# Reading a minibinder's interface with an MmcB-related protein

The starting design is a 70-residue, three-helix minibinder that sits against a helix, two strands and a connecting loop of its target, the DNA repair protein MmcB-related protein from Alphaproteobacteria. All structures and binding effects here are computed, not measured.

Target: MAIVDLHAKNPTADGRQSERALLVRRGVQYLMKHMRNASISEMTLRNGRRADLICLTEKGEIWIIEIKSSIEDFRVDTKWPEYRDYCDRLFFATHAGVPLDIFPEDCGLLLADRYGAEVIRPAPEHRLPPARRKLLTLAFARNAAERLTSAELVLERLEAEGVTF

Starting binder: MSPEALRAQERARELLRRARRRIAKVPGAEVGKLVLERLARELEEGSTEVEFDDIADFSQRILDEIEANQ

Predicted complex (target, then binder):
Amino acid sequence: MAIVDLHAKNPTADGRQSERALLVRRGVQYLMKHMRNASISEMTLRNGRRADLICLTEKGEIWIIEIKSSIEDFRVDTKWPEYRDYCDRLFFATHAGVPLDIFPEDCGLLLADRYGAEVIRPAPEHRLPPARRKLLTLAFARNAAERLTSAELVLERLEAEGVTF
Amino acid sequence: MSPEALRAQERARELLRRARRRIAKVPGAEVGKLVLERLARELEEGSTEVEFDDIADFSQRILDEIEANQ
């Protein structure tokens, strides 16, 4: 896989951080799969914010995992506490190049590289009210099903057109 | 343990051994090394074909990623 050097307008800064964030996300996604958690990337919540990863565990807990790929990435995000209203547990995920002590102690912490991810600190539970959990679980299921259908239709079109790669 | 689980266990053991050996030489792969040490513990405590297949698949993915980035 080539490192993408065809970036929009600032490939040295934005492209490198985006690539690191995607690698962190991939590592966390593999960990979630291994833990048998279902996960969706970039799901828009009712408040209009988009969660980097939202997960549904086998026991019905909802987790949100926010990926921070730099100190600045964390510092400029003053809105992250709002995610607590949409999950039972909140994690930050990052990579070895970011000091871990910048993250709040009352959130979980994941460390990832391109090969995998590990839970460094478990997240404390902040239980959602049951009605909110029910609505979020429904939204999760609908979002996942819509994405699955879209992916299946795209694959069918690509096969019908003989698209390679 | 079923014959299927025993075969899955052997596959997982071999792939994990190879992944651990190869990743030891990869600079900056410290989290991946931690993952493989956890998988080694899970292998010792596992008993089902599904558990072993998950370990094997994860180990194979790491091997593939090392190859793609070497």

The binder's second helix lies along target residues L111 to E118, while its third reaches target R26, Y30 and R36. Binder residues I23, V26, A29, I62 and I66 gather around the target's Y115.

Each mutant makes one or more swaps in the reference, the best binder so far.

## Around the target's strands and loop

Problem: Binder R38, on helix 2, forms a salt bridge with target E118. Would R38→E be a step backward?

Solution: Yes, predicted binding worsens sharply. E38 has no steady partner, although binder L39 now touches target H34. The swap probably turns attraction to E118 into repulsion.

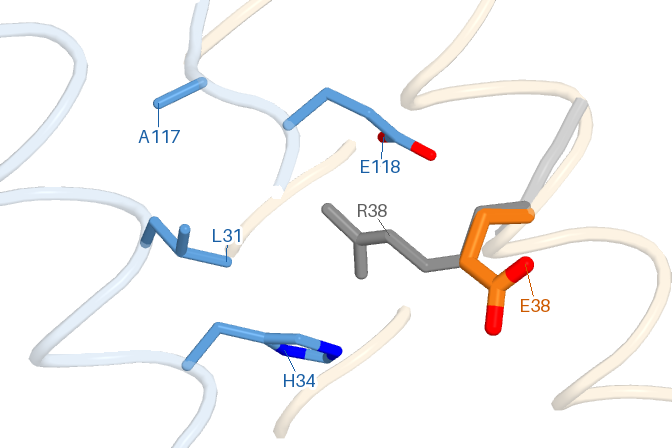
R38→E near target H34 and E118, with the old side chain gray, the new one orange and target residues blue. The close-ups each come from a single predicted structure, whose polar contacts are dashed; the text goes by what most predictions agree on, which may be fewer bonds.

Problem: Binder V31, early in helix 2, nestles against target L111, A112, D113 and A117. What does V31→R do to affinity?

Solution: It lowers predicted affinity greatly, and no reliable pose emerges. A long, charged side chain probably fits poorly in this snug, largely nonpolar spot.

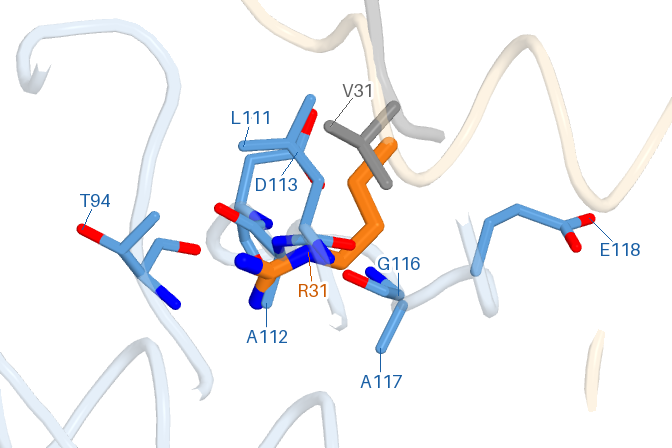
V31→R overlaid on the reference pose, near target L111, A112 and D113.

Problem: Binder E65, on helix 3, pairs with target R26 and R114 and rests against Y115. Does E65→N help or hurt?

Solution: It hurts badly in the prediction, leaving the binder's placement uncertain. Shorter, neutral asparagine likely cannot replace an acid beside two arginines.

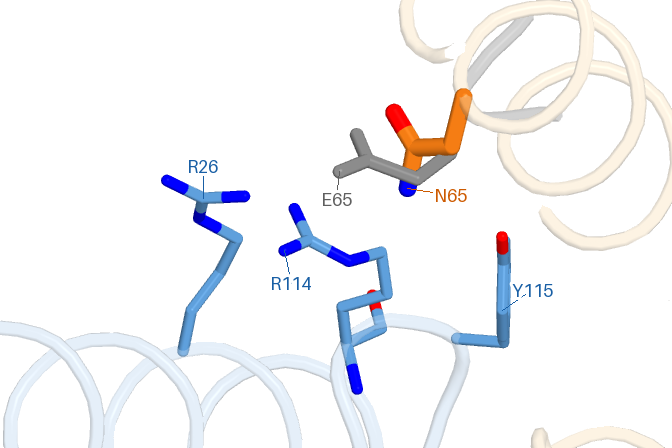
E65→N overlaid on the reference pose, near target R26, R114 and Y115.

Problem: On binder helix 3, E51 has no steady target contact, while N69 hydrogen-bonds to target R114. Does E51→Q + N69→Y improve or worsen binding?

Solution: It improves predicted binding, and both swaps enter the reference. Y69 lies against target R114, binder L34 meets target E118, and binder R38 bonds to target A117's backbone. Aromatic rings pair well with arginine, which may explain the gain, but neither swap is tested alone.

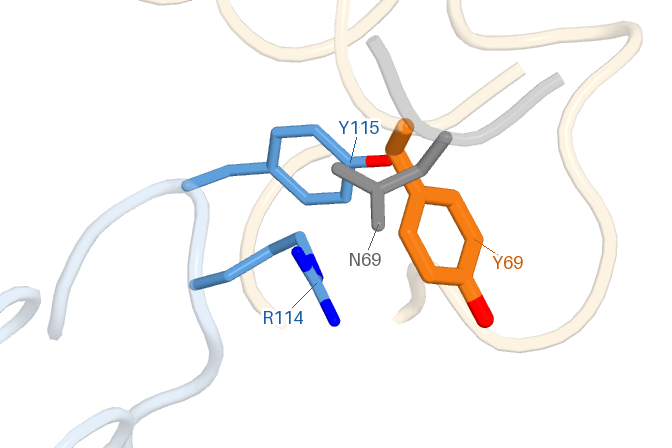
N69→Y beside target R114 and Y115.

Problem: Binder V35, on helix 2, touches target G116, A117 and E118. Would V35→T bind more weakly or more strongly than the reference?

Solution: More strongly, the prediction says, so T35 stays. It makes hydrogen bonds with target E118 and the backbone of A117. Threonine keeps valine's size while adding a hydroxyl, which likely suits the strand's exposed polar groups.

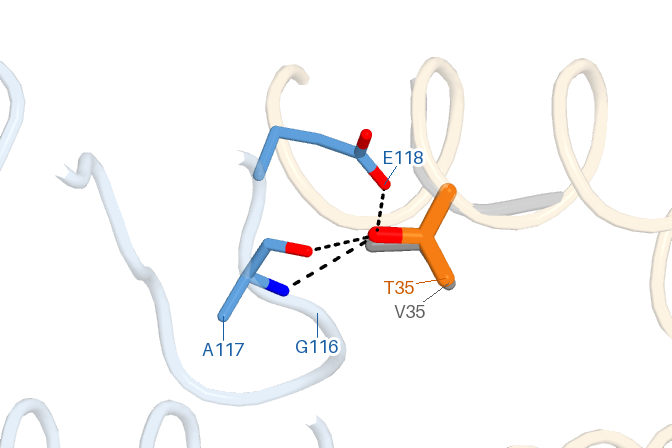
V35→T beside target G116, A117 and E118.

Problem: Binder R38 holds target A117 and E118, and binder E65 bridges target R26 and R114. Would R38→Y + E65→W be a step backward?

Solution: Yes, a large one in the model, with no dependable pose. Losing salt bridges on both helices is a plausible cause, though each swap's share is unknown.

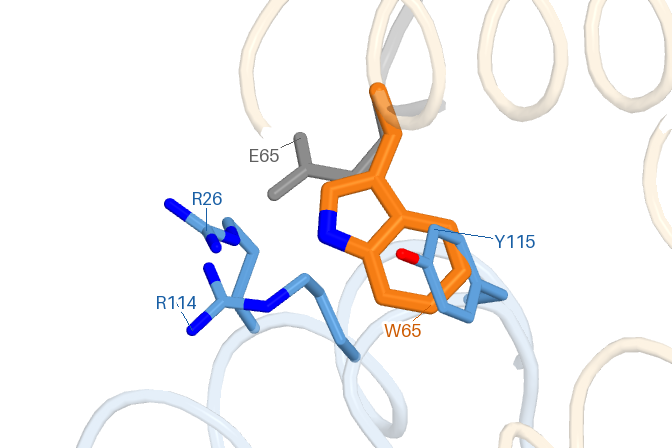
E65→W overlaid on the reference pose, near target R26, R114 and Y115.

Problem: Binder V31 sits against the target's strands and loop, and binder E65 pairs with target R26 and R114. What does V31→M + E65→Y do to affinity?

Solution: Computed affinity drops steeply. M31 reaches target E118 but leaves G116 and A117. Y65 touches target R26, Y30 and Y115 and hydrogen-bonds to Y30, while binder T35, R38 and F58 each lose some packing. The new contacts apparently cannot repay the lost salt bridges and altered fit.

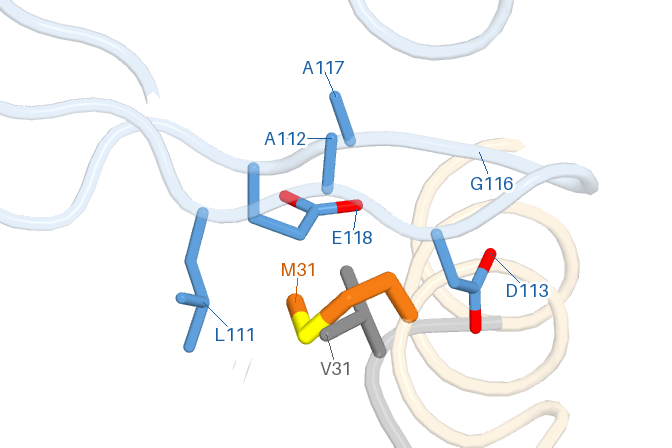
V31→M among target L111, A112, D113 and E118.

Problem: Binder V31 and T35 both touch target G116, and T35 hydrogen-bonds to target A117 and E118. Does V31→W + T35→I help or hurt?

Solution: It hurts predicted binding severely, and the complex has no trustworthy arrangement. Tryptophan may crowd the strands, while isoleucine removes the hydroxyl. Either or both could be responsible.

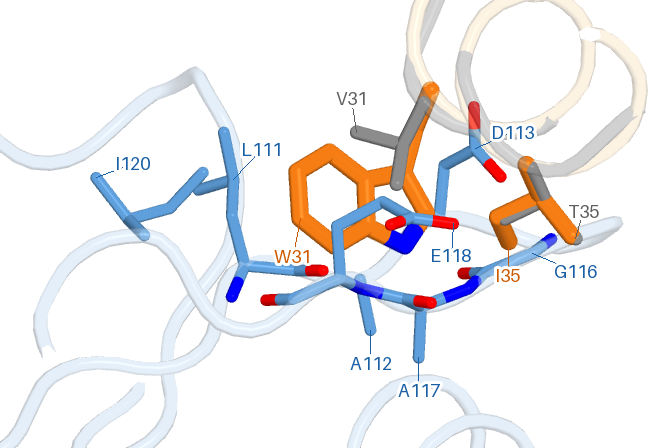
V31→W + T35→I overlaid on the reference pose, near target L111, A117 and E118.

## From target R36 across to D113

Problem: Binder D54, on helix 3, forms a salt bridge with target R36. Does D54→L improve or worsen binding?

Solution: Modelled binding improves, and L54 joins the reference. It nestles against target H34 and R36, with a backbone hydrogen bond to H34, and binder V50 also reaches R36. Arginine offers a hydrocarbon stem as well as a charge, and packing here seems worth more than the salt bridge.

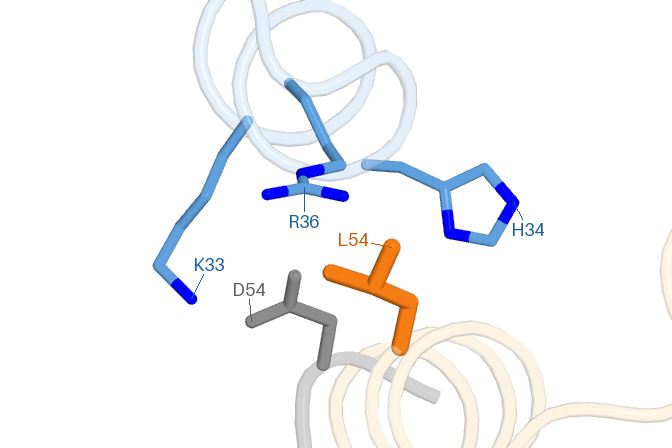
D54→L beside target K33, H34 and R36.

Problem: In this reference, binder I62 and E65 both lean on target Y115. Would I62→W + E65→W bind more weakly or more strongly?

Solution: Far more weakly, by prediction, with no convincing pose. Two bulky rings probably overfill the space around that tyrosine.

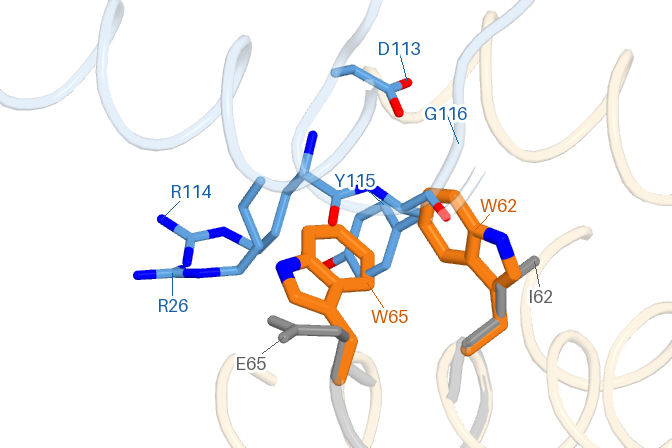
I62→W + E65→W overlaid on the reference pose, near target R26, R114 and Y115.

Problem: Binder G32, on helix 2, hydrogen-bonds through its backbone to target D113. Would G32→H be a step backward?

Solution: Yes, predicted binding is much worse, and the binder cannot be placed reliably. Glycine likely permits a close approach to the loop that histidine blocks.

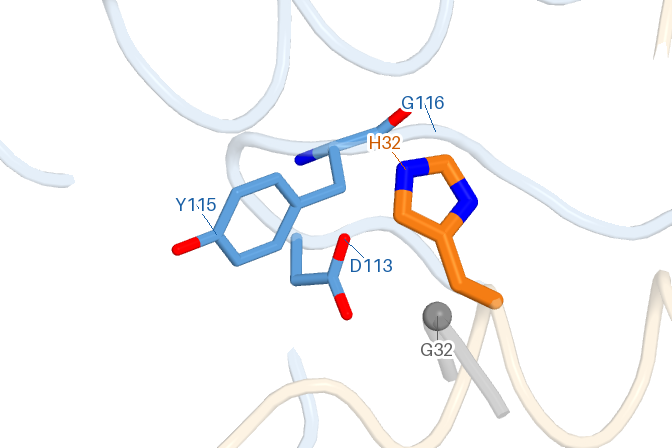
G32→H near target D113, Y115 and G116.

Problem: Binder G32 bonds to target D113, while F58, on binder helix 3, contacts target Y30 and H34. What does G32→S + F58→H do to affinity?

Solution: Expected affinity falls a long way. S32 adds hydrogen bonds to target D113 and G116 and touches Y115, but H58 loses target Y30. Binder R38 and R61 each lose a bond to the target's backbone. Even serine may disturb the fit at the loop, although the pair leaves the cause open.

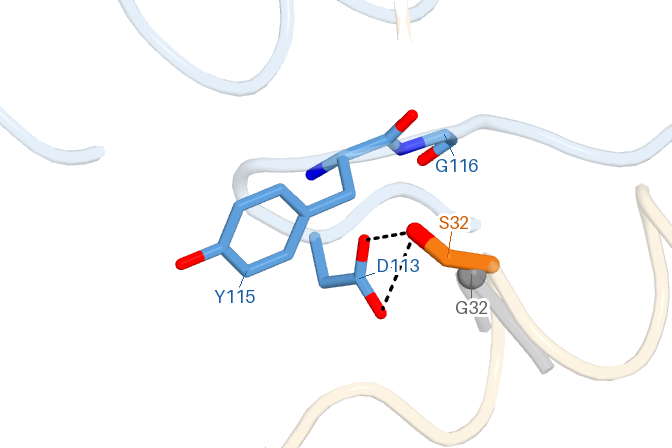
G32→S near target D113, Y115 and G116.

Problem: Binder V31 still fits against target L111, A112, D113, G116 and A117. In the updated reference, does V31→R help or hurt?

Solution: Again it does great harm to computed binding and yields no credible pose. Gains elsewhere apparently cannot offset arginine's poor fit.

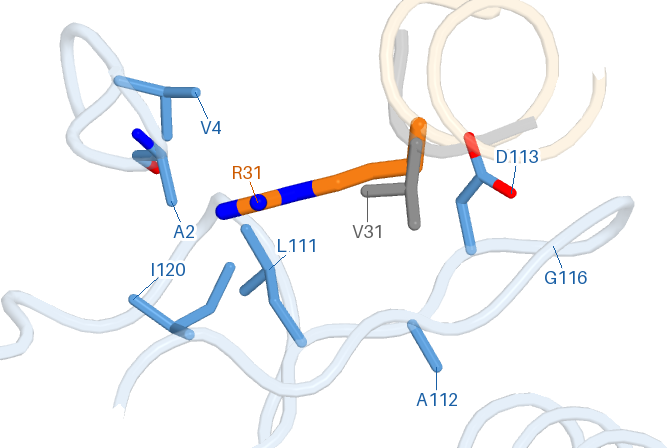
V31→R overlaid on the reference pose, near target L111, D113 and G116.

## The target's helix and the rim around Y115

Problem: A29, in a binder loop, touches target Y115, and binder L54 lies against target H34 and R36. Does A29→Y + L54→E improve or worsen binding?

Solution: It worsens predicted binding. Y29 spreads over target D113, R114 and Y115, and E54 forms salt bridges with target K33 and R36. However, binder V26, E30 and V31 each lose a contact with the target's loop. Tyrosine may displace its neighbors, the leucine's packing may be missed, or both.

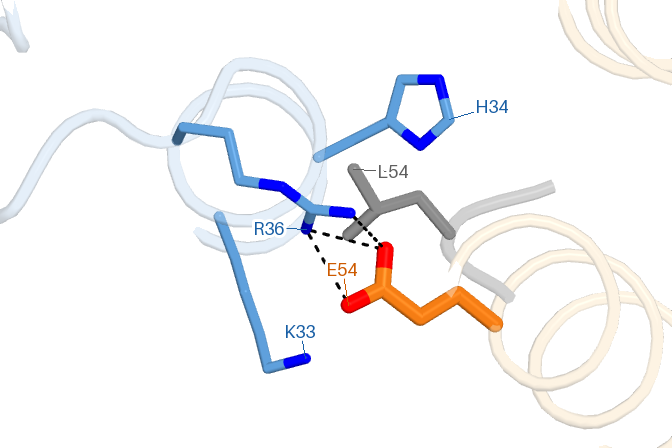
L54→E beside target K33, H34 and R36.

Problem: Binder F58 rests against target Y30 and H34. Would F58→S bind more weakly or more strongly?

Solution: Probably neither, as the predictions are roughly equal. Binder S58 and R38 both gain hydrogen bonds to target H34, perhaps compensating for the missing ring.

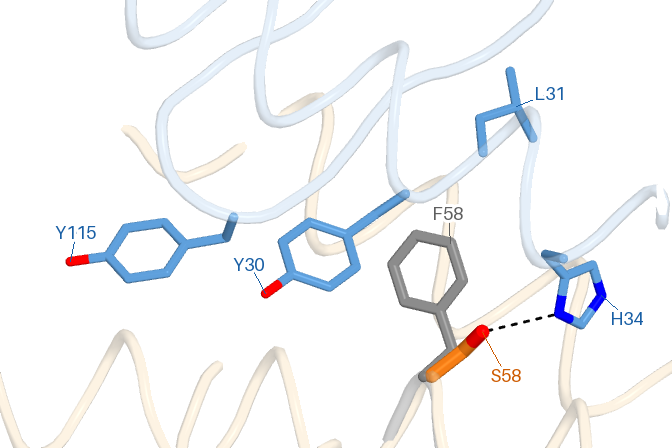
F58→S near target Y30, L31 and H34.

Problem: F58→Y adds a hydroxyl to the same binder ring beside target Y30 and H34. Would that be a step backward?

Solution: No, in the model it is more like standing still. Y58 keeps both partners and adds target L31, while binder L54 loses its backbone bond to target H34. The position seems to tolerate quite different sizes.

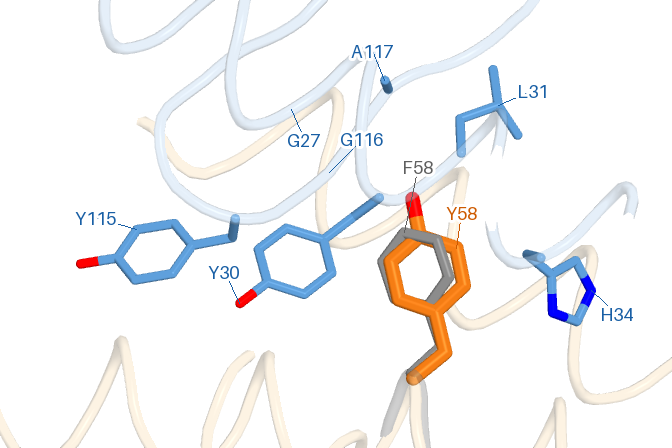
F58→Y near target Y30, L31 and H34.

Problem: Binder V31 sits against the target's strands, whereas I55, on binder helix 3, only grazes target H34. What does V31→R + I55→M do to affinity?

Solution: It lowers predicted affinity drastically, leaving the pose unresolved. V31→R does this alone, so it is the likely cause, and methionine offers no rescue.

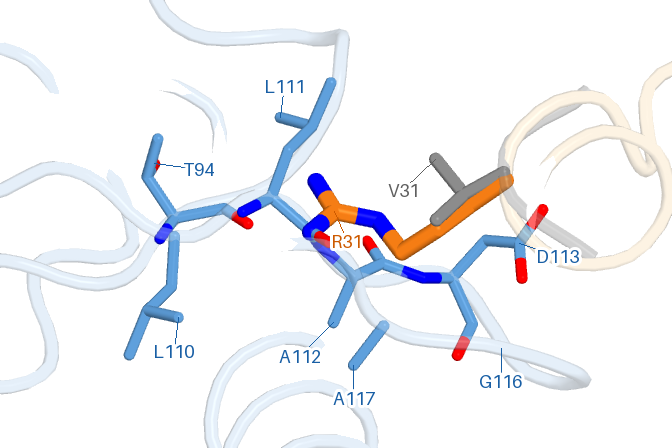
V31→R overlaid on the reference pose, near target L111, A112 and A117.

Problem: Q70, at the binder's C-terminus, hydrogen-bonds to target Y115. Does Q70→R help or hurt?

Solution: Neither: predicted binding holds steady, and Q70 stays. R70 makes no lasting contact, suggesting that a bond from the chain's end contributes little.

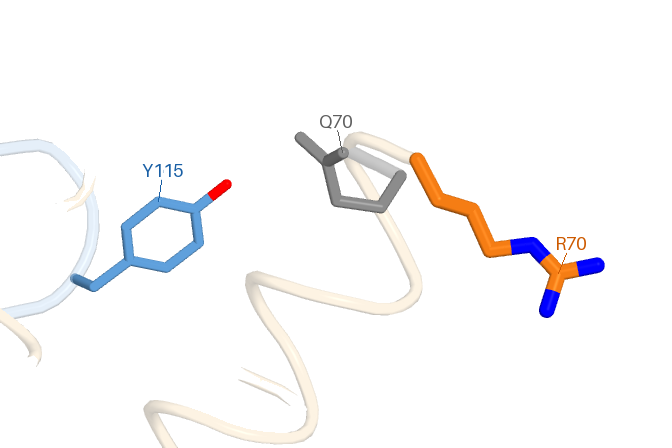
Q70→R near target Y115.

## What this target wants from a binder

The best design carries V35→T + E51→Q + D54→L + N69→Y and is predicted to bind far better than the start, with a confidently modelled interface.

Final binder: MSPEALRAQERARELLRRARRRIAKVPGAEVGKLTLERLARELEEGSTEVQFDLIADFSQRILDEIEAYQ

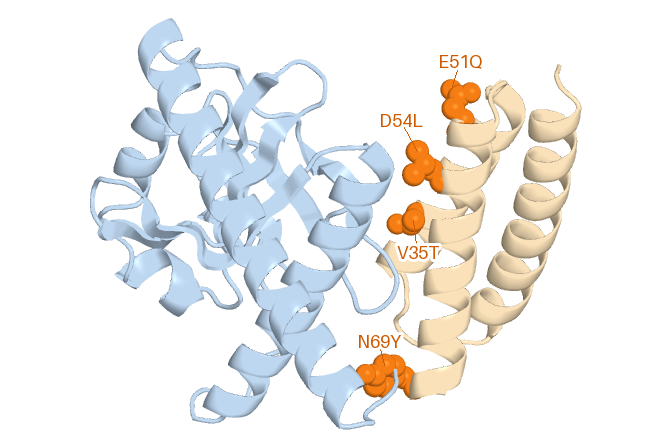
The final complex, with the target pale blue, the binder pale orange and side chains that differ from the start as orange spheres.

On binder helix 2, the predictions favor a close fit to the target's strands and loop: compact valine at 31, glycine at 32, threonine at 35 for hydrogen bonding, and arginine at 38 opposite target E118.

On helix 3, they favor leucine at 54 against target H34 and R36, and keeping I62 and E65 beside target Y115. Tyrosine at 69 looks useful against target R114, though it is only tested alongside Q51. Binder position 58 accepts serine or tyrosine, and 70 accepts arginine, without clear gain.

The predictions argue against arginine at binder position 31, histidine at 32, a reversed charge at 38 and asparagine at 65. Paired swaps also caution against large rings at 31, 62 and 65. Throughout, extra contacts seem to pay only when the close fit around the target's loop survives.